A phenylalanine on a helix, with a tyrosine, a methionine and several acidic side chains around it, marks the binding site on our target, a DUF6869 domain-containing protein from Rhodanobacteraceae.

The target sequence is: MNAASDIDIAKAWVVVHKAEMDSEVRDANFWAYMSLDELRESNLERYWKVINEIWRLDDSDLILSNLAAGPIEDLLVSAGNIFIERIEVNTKVDERFRVMLGMVWKDDMPDDIWERVERAS

The starting binder is this nanobody: EVQLVESGGGVVQPGGSLRLSCAASGSPISSYYLYWYRQAAGIERELIATILRTGNTDYVDSVKGRFTISRDNSENTMYLQMNSLRAEDTGLYYCAAFRIFGGVLLKYWGQGTLVTVSS

The predicted pose of the binder on its target:
Amino acid sequence: MNAASDIDIAKAWVVVHKAEMDSEVRDANFWAYMSLDELRESNLERYWKVINEIWRLDDSDLILSNLAAGPIEDLLVSAGNIFIERIEVNTKVDERFRVMLGMVWKDDMPDDIWERVERAS
Amino acid sequence: EVQLVESGGGVVQPGGSLRLSCAASGSPISSYYLYWYRQAAGIERELIATILRTGNTDYVDSVKGRFTISRDNSENTMYLQMNSLRAEDTGLYYCAAFRIFGGVLLKYWGQGTLVTVSS
């Protein structure tokens, strides 16, 4: 597969959620979910960058709720100690990001990370 | 949730052929994005082939022209035809079915079927 840019992954990820279920458009953009999942395992800095491209492209409730339930929650569960400060900064400077953080569930998140998430949202 | 069972692995000489099957139950395979992966000893699991709902296929370069992915929705089964097998194709072959739920990529795997290419 060709290496896609961060913005290309973000655009395609947004399209997946805006397209109709079982549509050709959704299927043609599904690669973005695969790419983001690969970044989560191989390159957390790019993973974080793509997440930020996504909500800057589209901050609708649809996109924010899917970011919160998926990539943001996964990041906090697996690497919250690395990214929690960046998340706290984002919530201070962007109200829509703070709203998104309020949609995140604790799930398997370490208690100390969850306490900071609660305070920041 | 879908359950996947691979079969058709075995021992074959270089240049030989095998056909792997991935039988699904619990959900129709038409509801999922479908893949074949393989894992050689000491190496990370590698995506090798995919088939879209439209029937379009894609392959990694190392298997292009030798392997063919297909599916039969009426039998709820996906296949991998492997021709011109080489020693480096030895490994555990997994079928996978993926879908999205709530921003999360849900991944379902079979148990794997062993392919050994040796003279």

Every structure and outcome here is a model's prediction, untested by experiment. Residues are numbered sequentially along each chain, without an antibody scheme. Each candidate is made from the incumbent, the best design so far, and its substitutions carry forward only if it takes that place.

Does G103Q help, hurt or make no difference? It is predicted to hurt badly. The binder's Gly103, in CDR3, hydrogen-bonds through its backbone to target Asn66, and with glutamine the nanobody cannot be placed reliably. There may be little room for a side chain here.

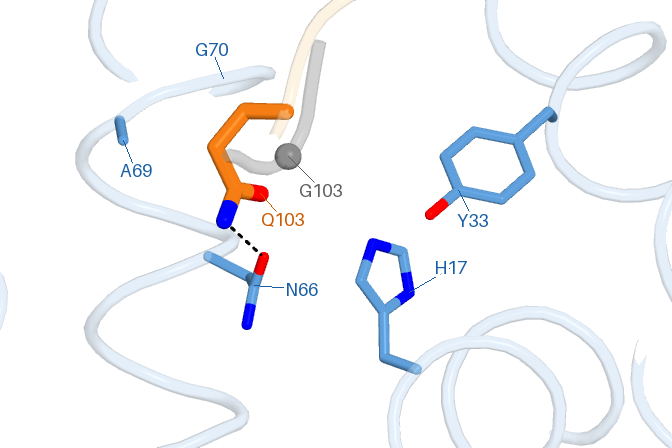
G103Q is shown with the old residue in gray, the new one in orange and target residues, including Asn66, Ala69 and Gly70, in blue. The close-ups each come from a single predicted structure, whose polar contacts are dashed; a bond that most other predictions lack is treated as absent in the text.

What is the verdict on F98V with K107I? Strongly detrimental, in the model. In the incumbent's CDR3, Phe98 rests against target Phe30 and Met34, while Lys107 forms a salt bridge with target Asp37. The candidate shrinks one side chain, strips the charge from the other and has no dependable binding mode. Either loss could be responsible.

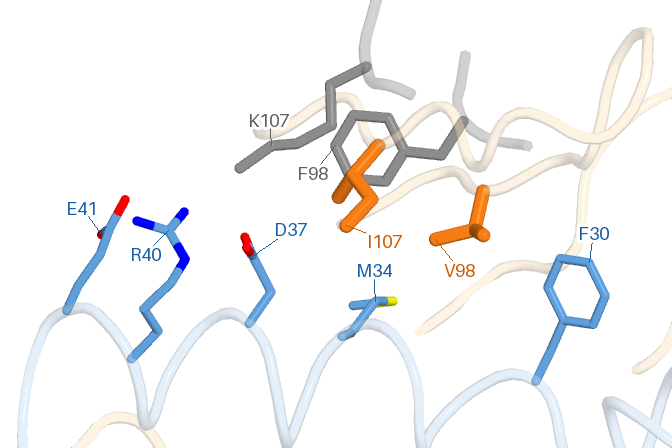
F98V and K107I appear with target Phe30, Met34, Asp37, Arg40 and Glu41.

Does Y35E compromise binding? Yes, predicted binding suffers severely. The binder's Tyr35, in CDR1, lies against target Met34, and glutamate leaves the docking uncertain. A carboxylate is probably a poor replacement for a ring beside a nonpolar methionine.

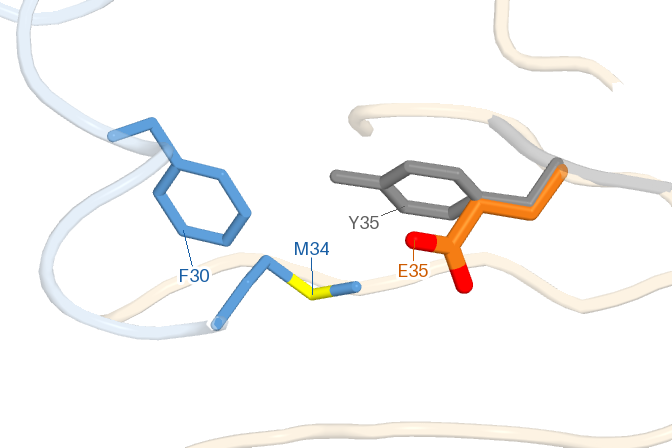
Y35E is laid onto the incumbent's pose beside target Phe30 and Met34.

Does R53K undermine what the incumbent does well? Yes, it is predicted to. The binder's Arg53, in CDR2, forms salt bridges with target Asp22 and Asp27. Lysine keeps the charge yet yields no convincing complex, suggesting that positive charge alone is not what this position needs.

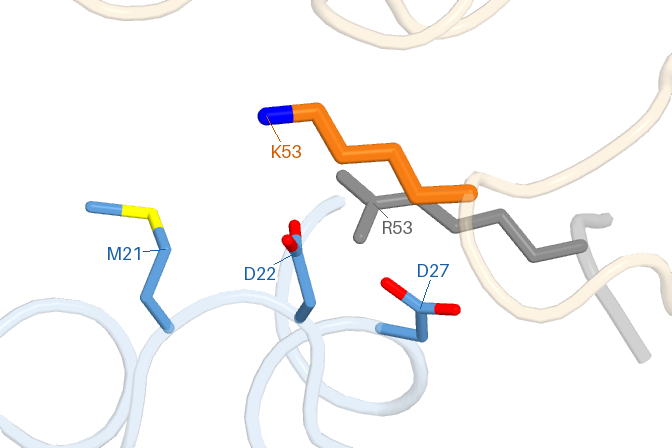
R53K is shown with target Met21, Asp22 and Asp27.

What does F98D do to affinity? It sharply lowers the predicted affinity. The binder loses the ring that meets target Phe30 and Met34, and its placement becomes doubtful. Burying aspartate there would likely mean taking water from a charge without offering it a partner.

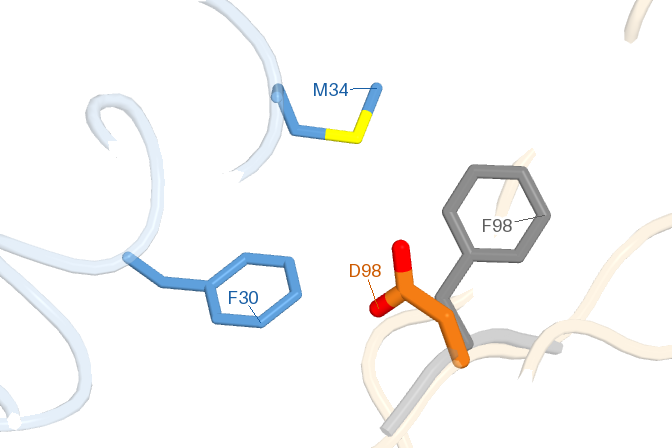
F98D is superimposed on the incumbent's pose with target Phe30 and Met34.

Would dropping L105H from the panel mean missing a better binder? No, computed binding declines steeply. The binder's Leu105, in CDR3, nestles among target Phe30, Tyr33, Met34 and Asp37. Histidine, flat and more polar, gives no trustworthy fit, presumably because this largely greasy patch suits leucine better.

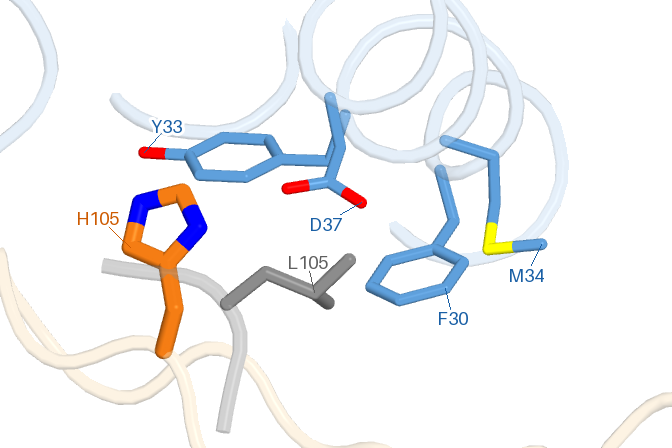
L105H is laid onto the incumbent's pose among target Phe30, Tyr33, Met34 and Asp37.

How should we rate G103S? As very harmful, by prediction. Even serine leaves the complex unresolved, and with it the backbone bond to target Asn66. Taken with glutamine, this suggests either tight space or a backbone conformation that favors glycine.

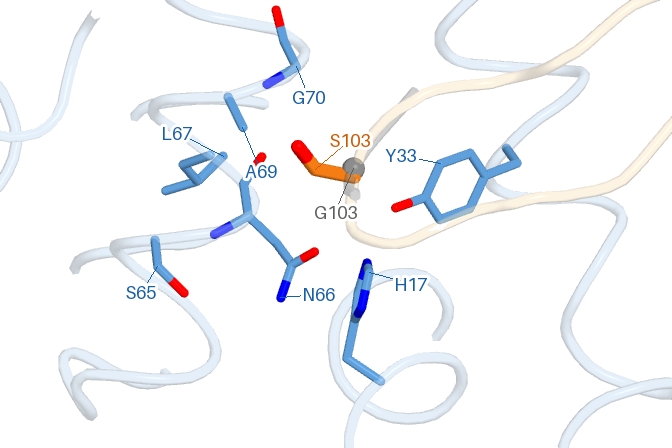
G103S is overlaid on the incumbent's pose near target Asn66, Ala69 and Gly70.

And the verdict on I100V with G102K? Predicted to be highly detrimental. In the incumbent's CDR3, Ile100 leans on target Phe30 and Tyr33, while Gly102 only grazes target Asn66, Ala69 and Gly70. The candidate cannot be positioned with confidence, and we cannot separate the trimmed hydrophobic side chain from the added lysine.

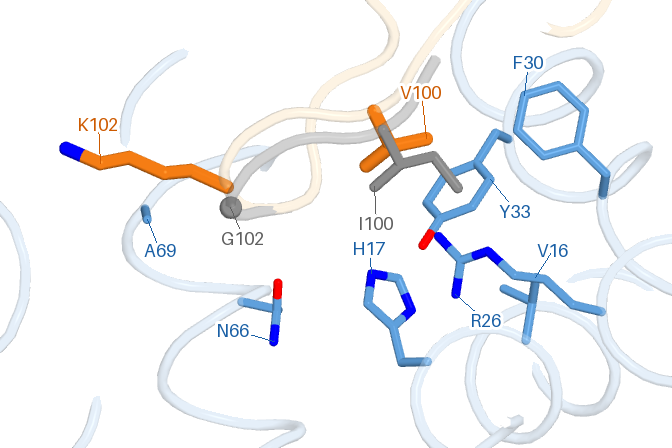
I100V and G102K appear with target Phe30, Tyr33, Asn66 and Ala69.

Is binding compromised by R53N? No, modelled binding is about the same, and the incumbent stays. The binder trades its salt bridges to target Asp22 and Asp27 for a backbone hydrogen bond to Asp27. Those bridges appear replaceable, perhaps because water competes well for surface charges.

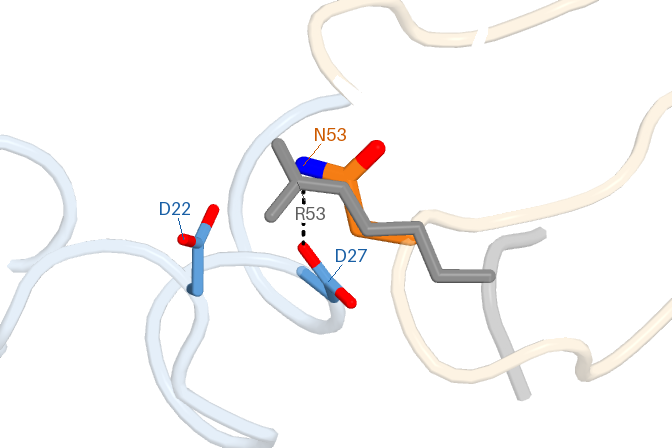
R53N is shown beside target Asp22 and Asp27.

Does V104R undermine the incumbent's strengths? No, it is predicted to build on them. The binder's Val104, in CDR3, scarcely reaches the target. Arginine hydrogen-bonds to the backbone of target Ala69, lies along Asp74 and forms salt bridges with Glu73, Asp74 and Asp107. Its length and charge seem well matched to that acidic cluster, and this candidate becomes the incumbent.

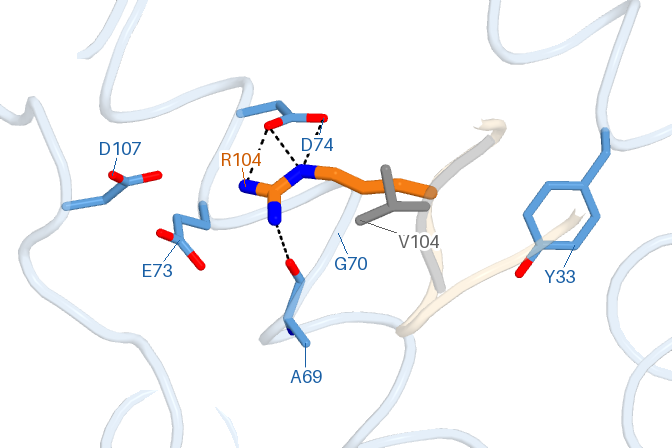
V104R appears with target Ala69, Glu73, Asp74 and Asp107.

What happens to affinity with N56G and G102P? The expected affinity falls. In the binder's CDR2, position 56 loses a faint contact with target Glu24. Binder Gly102 now shares a backbone-to-backbone hydrogen bond with target Gly70, which proline reduces to a glancing touch. That loss is a plausible cause, though the two substitutions are confounded.

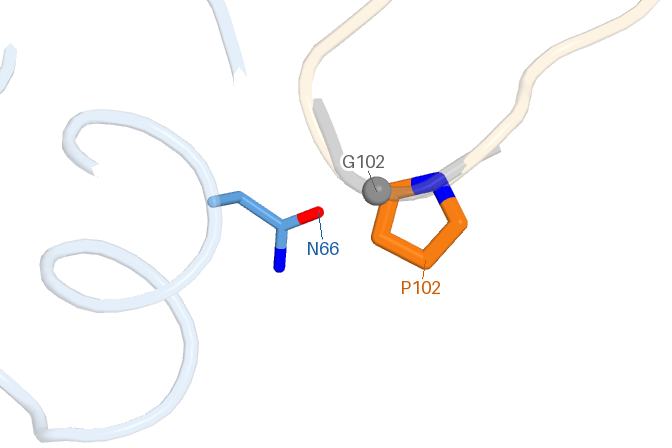
G102P is shown next to target Asn66.

Would we miss a better binder by discarding G102T with G103P? No, predicted binding is far weaker. These binder glycines make backbone bonds to target Gly70 and Asn66, respectively, and without them no reliable arrangement emerges. Threonine and proline both restrict the backbone, so either may distort the loop.

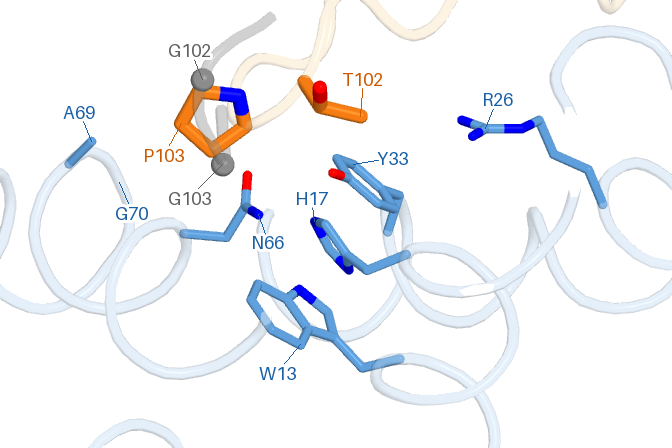
G102T and G103P appear with target Trp13, Asn66, Ala69 and Gly70.

Is R53H helpful, harmful or neutral? Neutral in the model, so it is not carried forward. The incumbent's salt bridge to target Asp22 gives way to a backbone hydrogen bond to target Asp27. As with asparagine, the exchange seems roughly even.

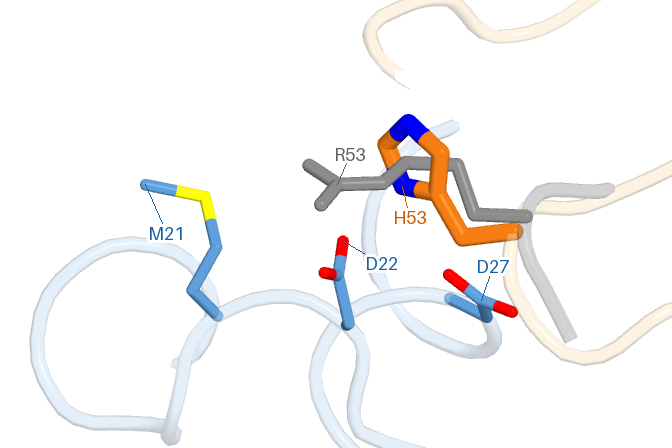
R53H is shown with target Met21, Asp22 and Asp27.

What verdict do G102N and G103Y earn together? Severely detrimental, as computed. The incumbent's backbone bonds to target Gly70 and Asn66 give way to an uncertain docking. Tyrosine at binder position 103 is a natural suspect, given serine's result, but asparagine may contribute.

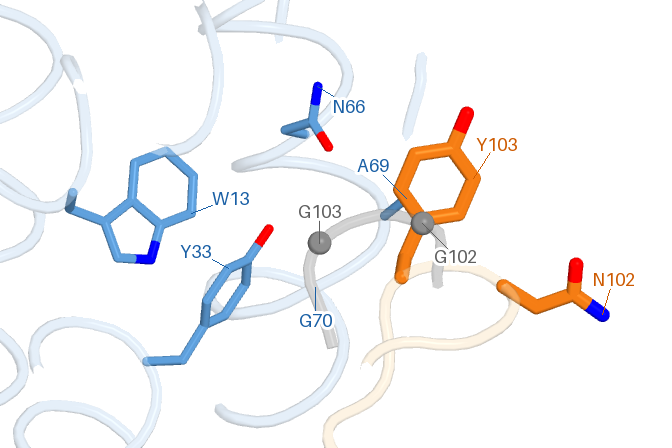
G102N and G103Y appear with target Trp13, Tyr33, Asn66 and Gly70.

Does G102P alone compromise binding? Yes, predicted binding drops greatly, with no dependable placement. Proline lacks an amide hydrogen and stiffens the chain, either of which could disrupt the bond to target Gly70. The contacts do not explain why the damage is milder alongside N56G.

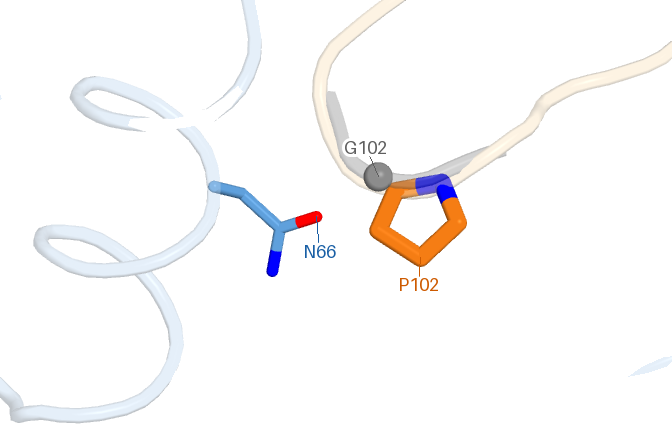
The single substitution G102P is shown with target Asn66.

Do Y33W and G103R undermine the incumbent? Yes, heavily, the model predicts. The binder's own Tyr33, in CDR1, hydrogen-bonds to target Asp27 and rests against Phe30. The candidate enlarges that ring, replaces the glycine bonded to target Asn66 and finds no convincing fit. Losing the glycine might suffice, so we learn little about tryptophan.

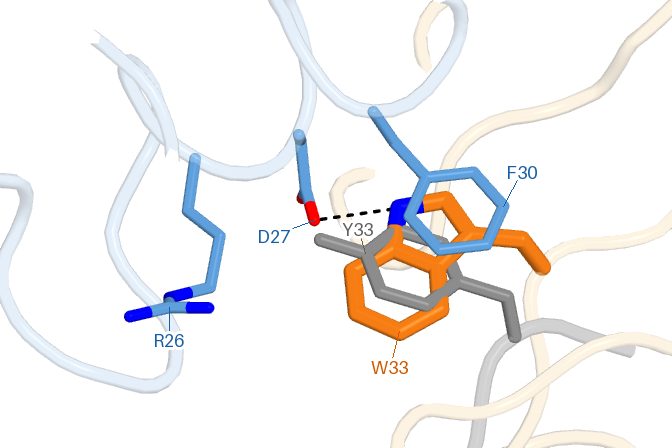
Y33W appears with target Arg26, Asp27 and Phe30.

What does L52V do to affinity? It raises the predicted affinity, and valine joins Arg104 in the new incumbent. Both leucine and valine at this CDR2 position touch target Asp27. The gains lie next door, where binder Arg53 now meets target Met21 and binder Thr54 meets target Ser23. The shorter side chain may let the loop settle closer.

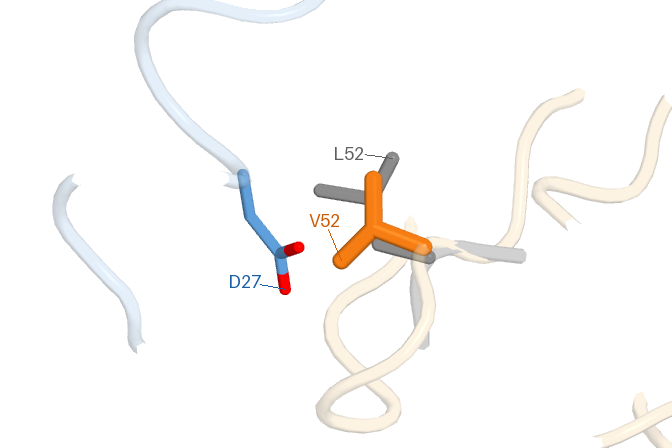
L52V is shown beside target Asp27.

Would leaving out Y33Q cost us a better binder? No, modelled binding declines. Glutamine keeps the hydrogen bond to target Asp27 and the contact with Phe30, but loses tyrosine's packing against Asp27. The CDR2 contacts with target Met21 and Ser23 also go, although binder Arg53 gains packing against target Asp22. The ring probably supplies shape that a hydrogen bond cannot replace.

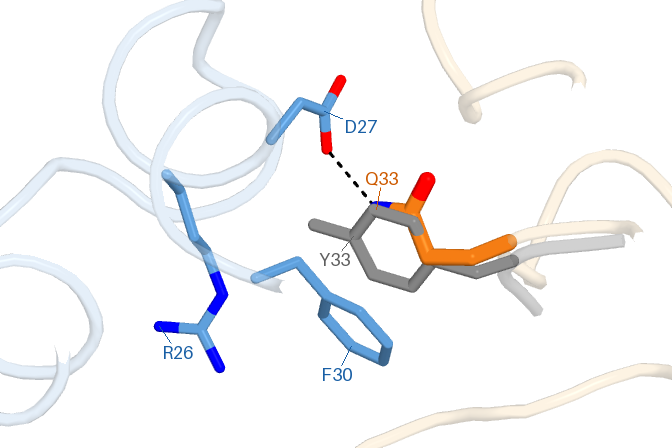
Y33Q appears with target Arg26, Asp27 and Phe30.

Do R53I and G102L together help, hurt or change nothing? They are predicted to help, and both are kept. Binder Ile53 rests against target Asp22, giving up arginine's salt bridge there and its contact with Met21. Binder Leu102 preserves the backbone bond to target Gly70, so that bond does not require glycine. Neither substitution can take sole credit, and the contacts do not clearly explain the gain.

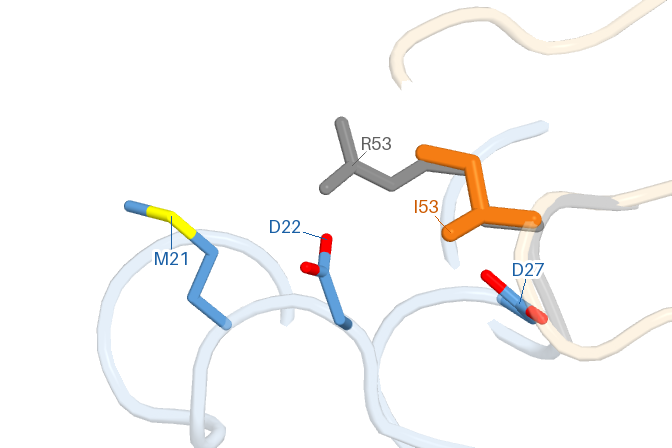
R53I is shown with target Met21, Asp22 and Asp27.

The best design overall carries L52V, R53I, G102L and V104R. It ranks far above the start, and its interface is predicted with moderate confidence.

Its sequence is: EVQLVESGGGVVQPGGSLRLSCAASGSPISSYYLYWYRQAAGIERELIATIVITGNTDYVDSVKGRFTISRDNSENTMYLQMNSLRAEDTGLYYCAAFRIFLGRLLKYWGQGTLVTVSS

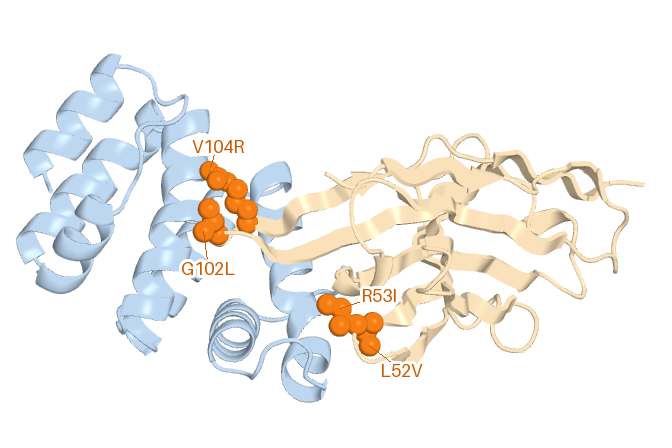
The whole final complex shows the target in pale blue, the binder in pale orange and the side chains that differ from the start as orange spheres.

So what does this target want? The predictions favor aromatic and aliphatic cover for target Phe30, Tyr33 and Met34, supplied by binder Tyr33, Tyr35, Phe98, Ile100 and Leu105. They favor arginine at binder position 104, reaching target Glu73 and Asp74, while the retained Lys107 pairs with target Asp37 and Glu41. In CDR2 they prefer a compact valine at 52, with Thr54 hydrogen-bonding to target Asp27. Binder position 53 needs no positive charge despite its acidic neighbors, and isoleucine there does well together with leucine at 102.

They also favor preserving the CDR3 backbone bonds to target Asn66 and Gly70, with glycine at binder position 103 and no proline at 102. The other binder changes they discourage are acids at 35 or 98, histidine at 105, glutamine at 33 and lysine at 53.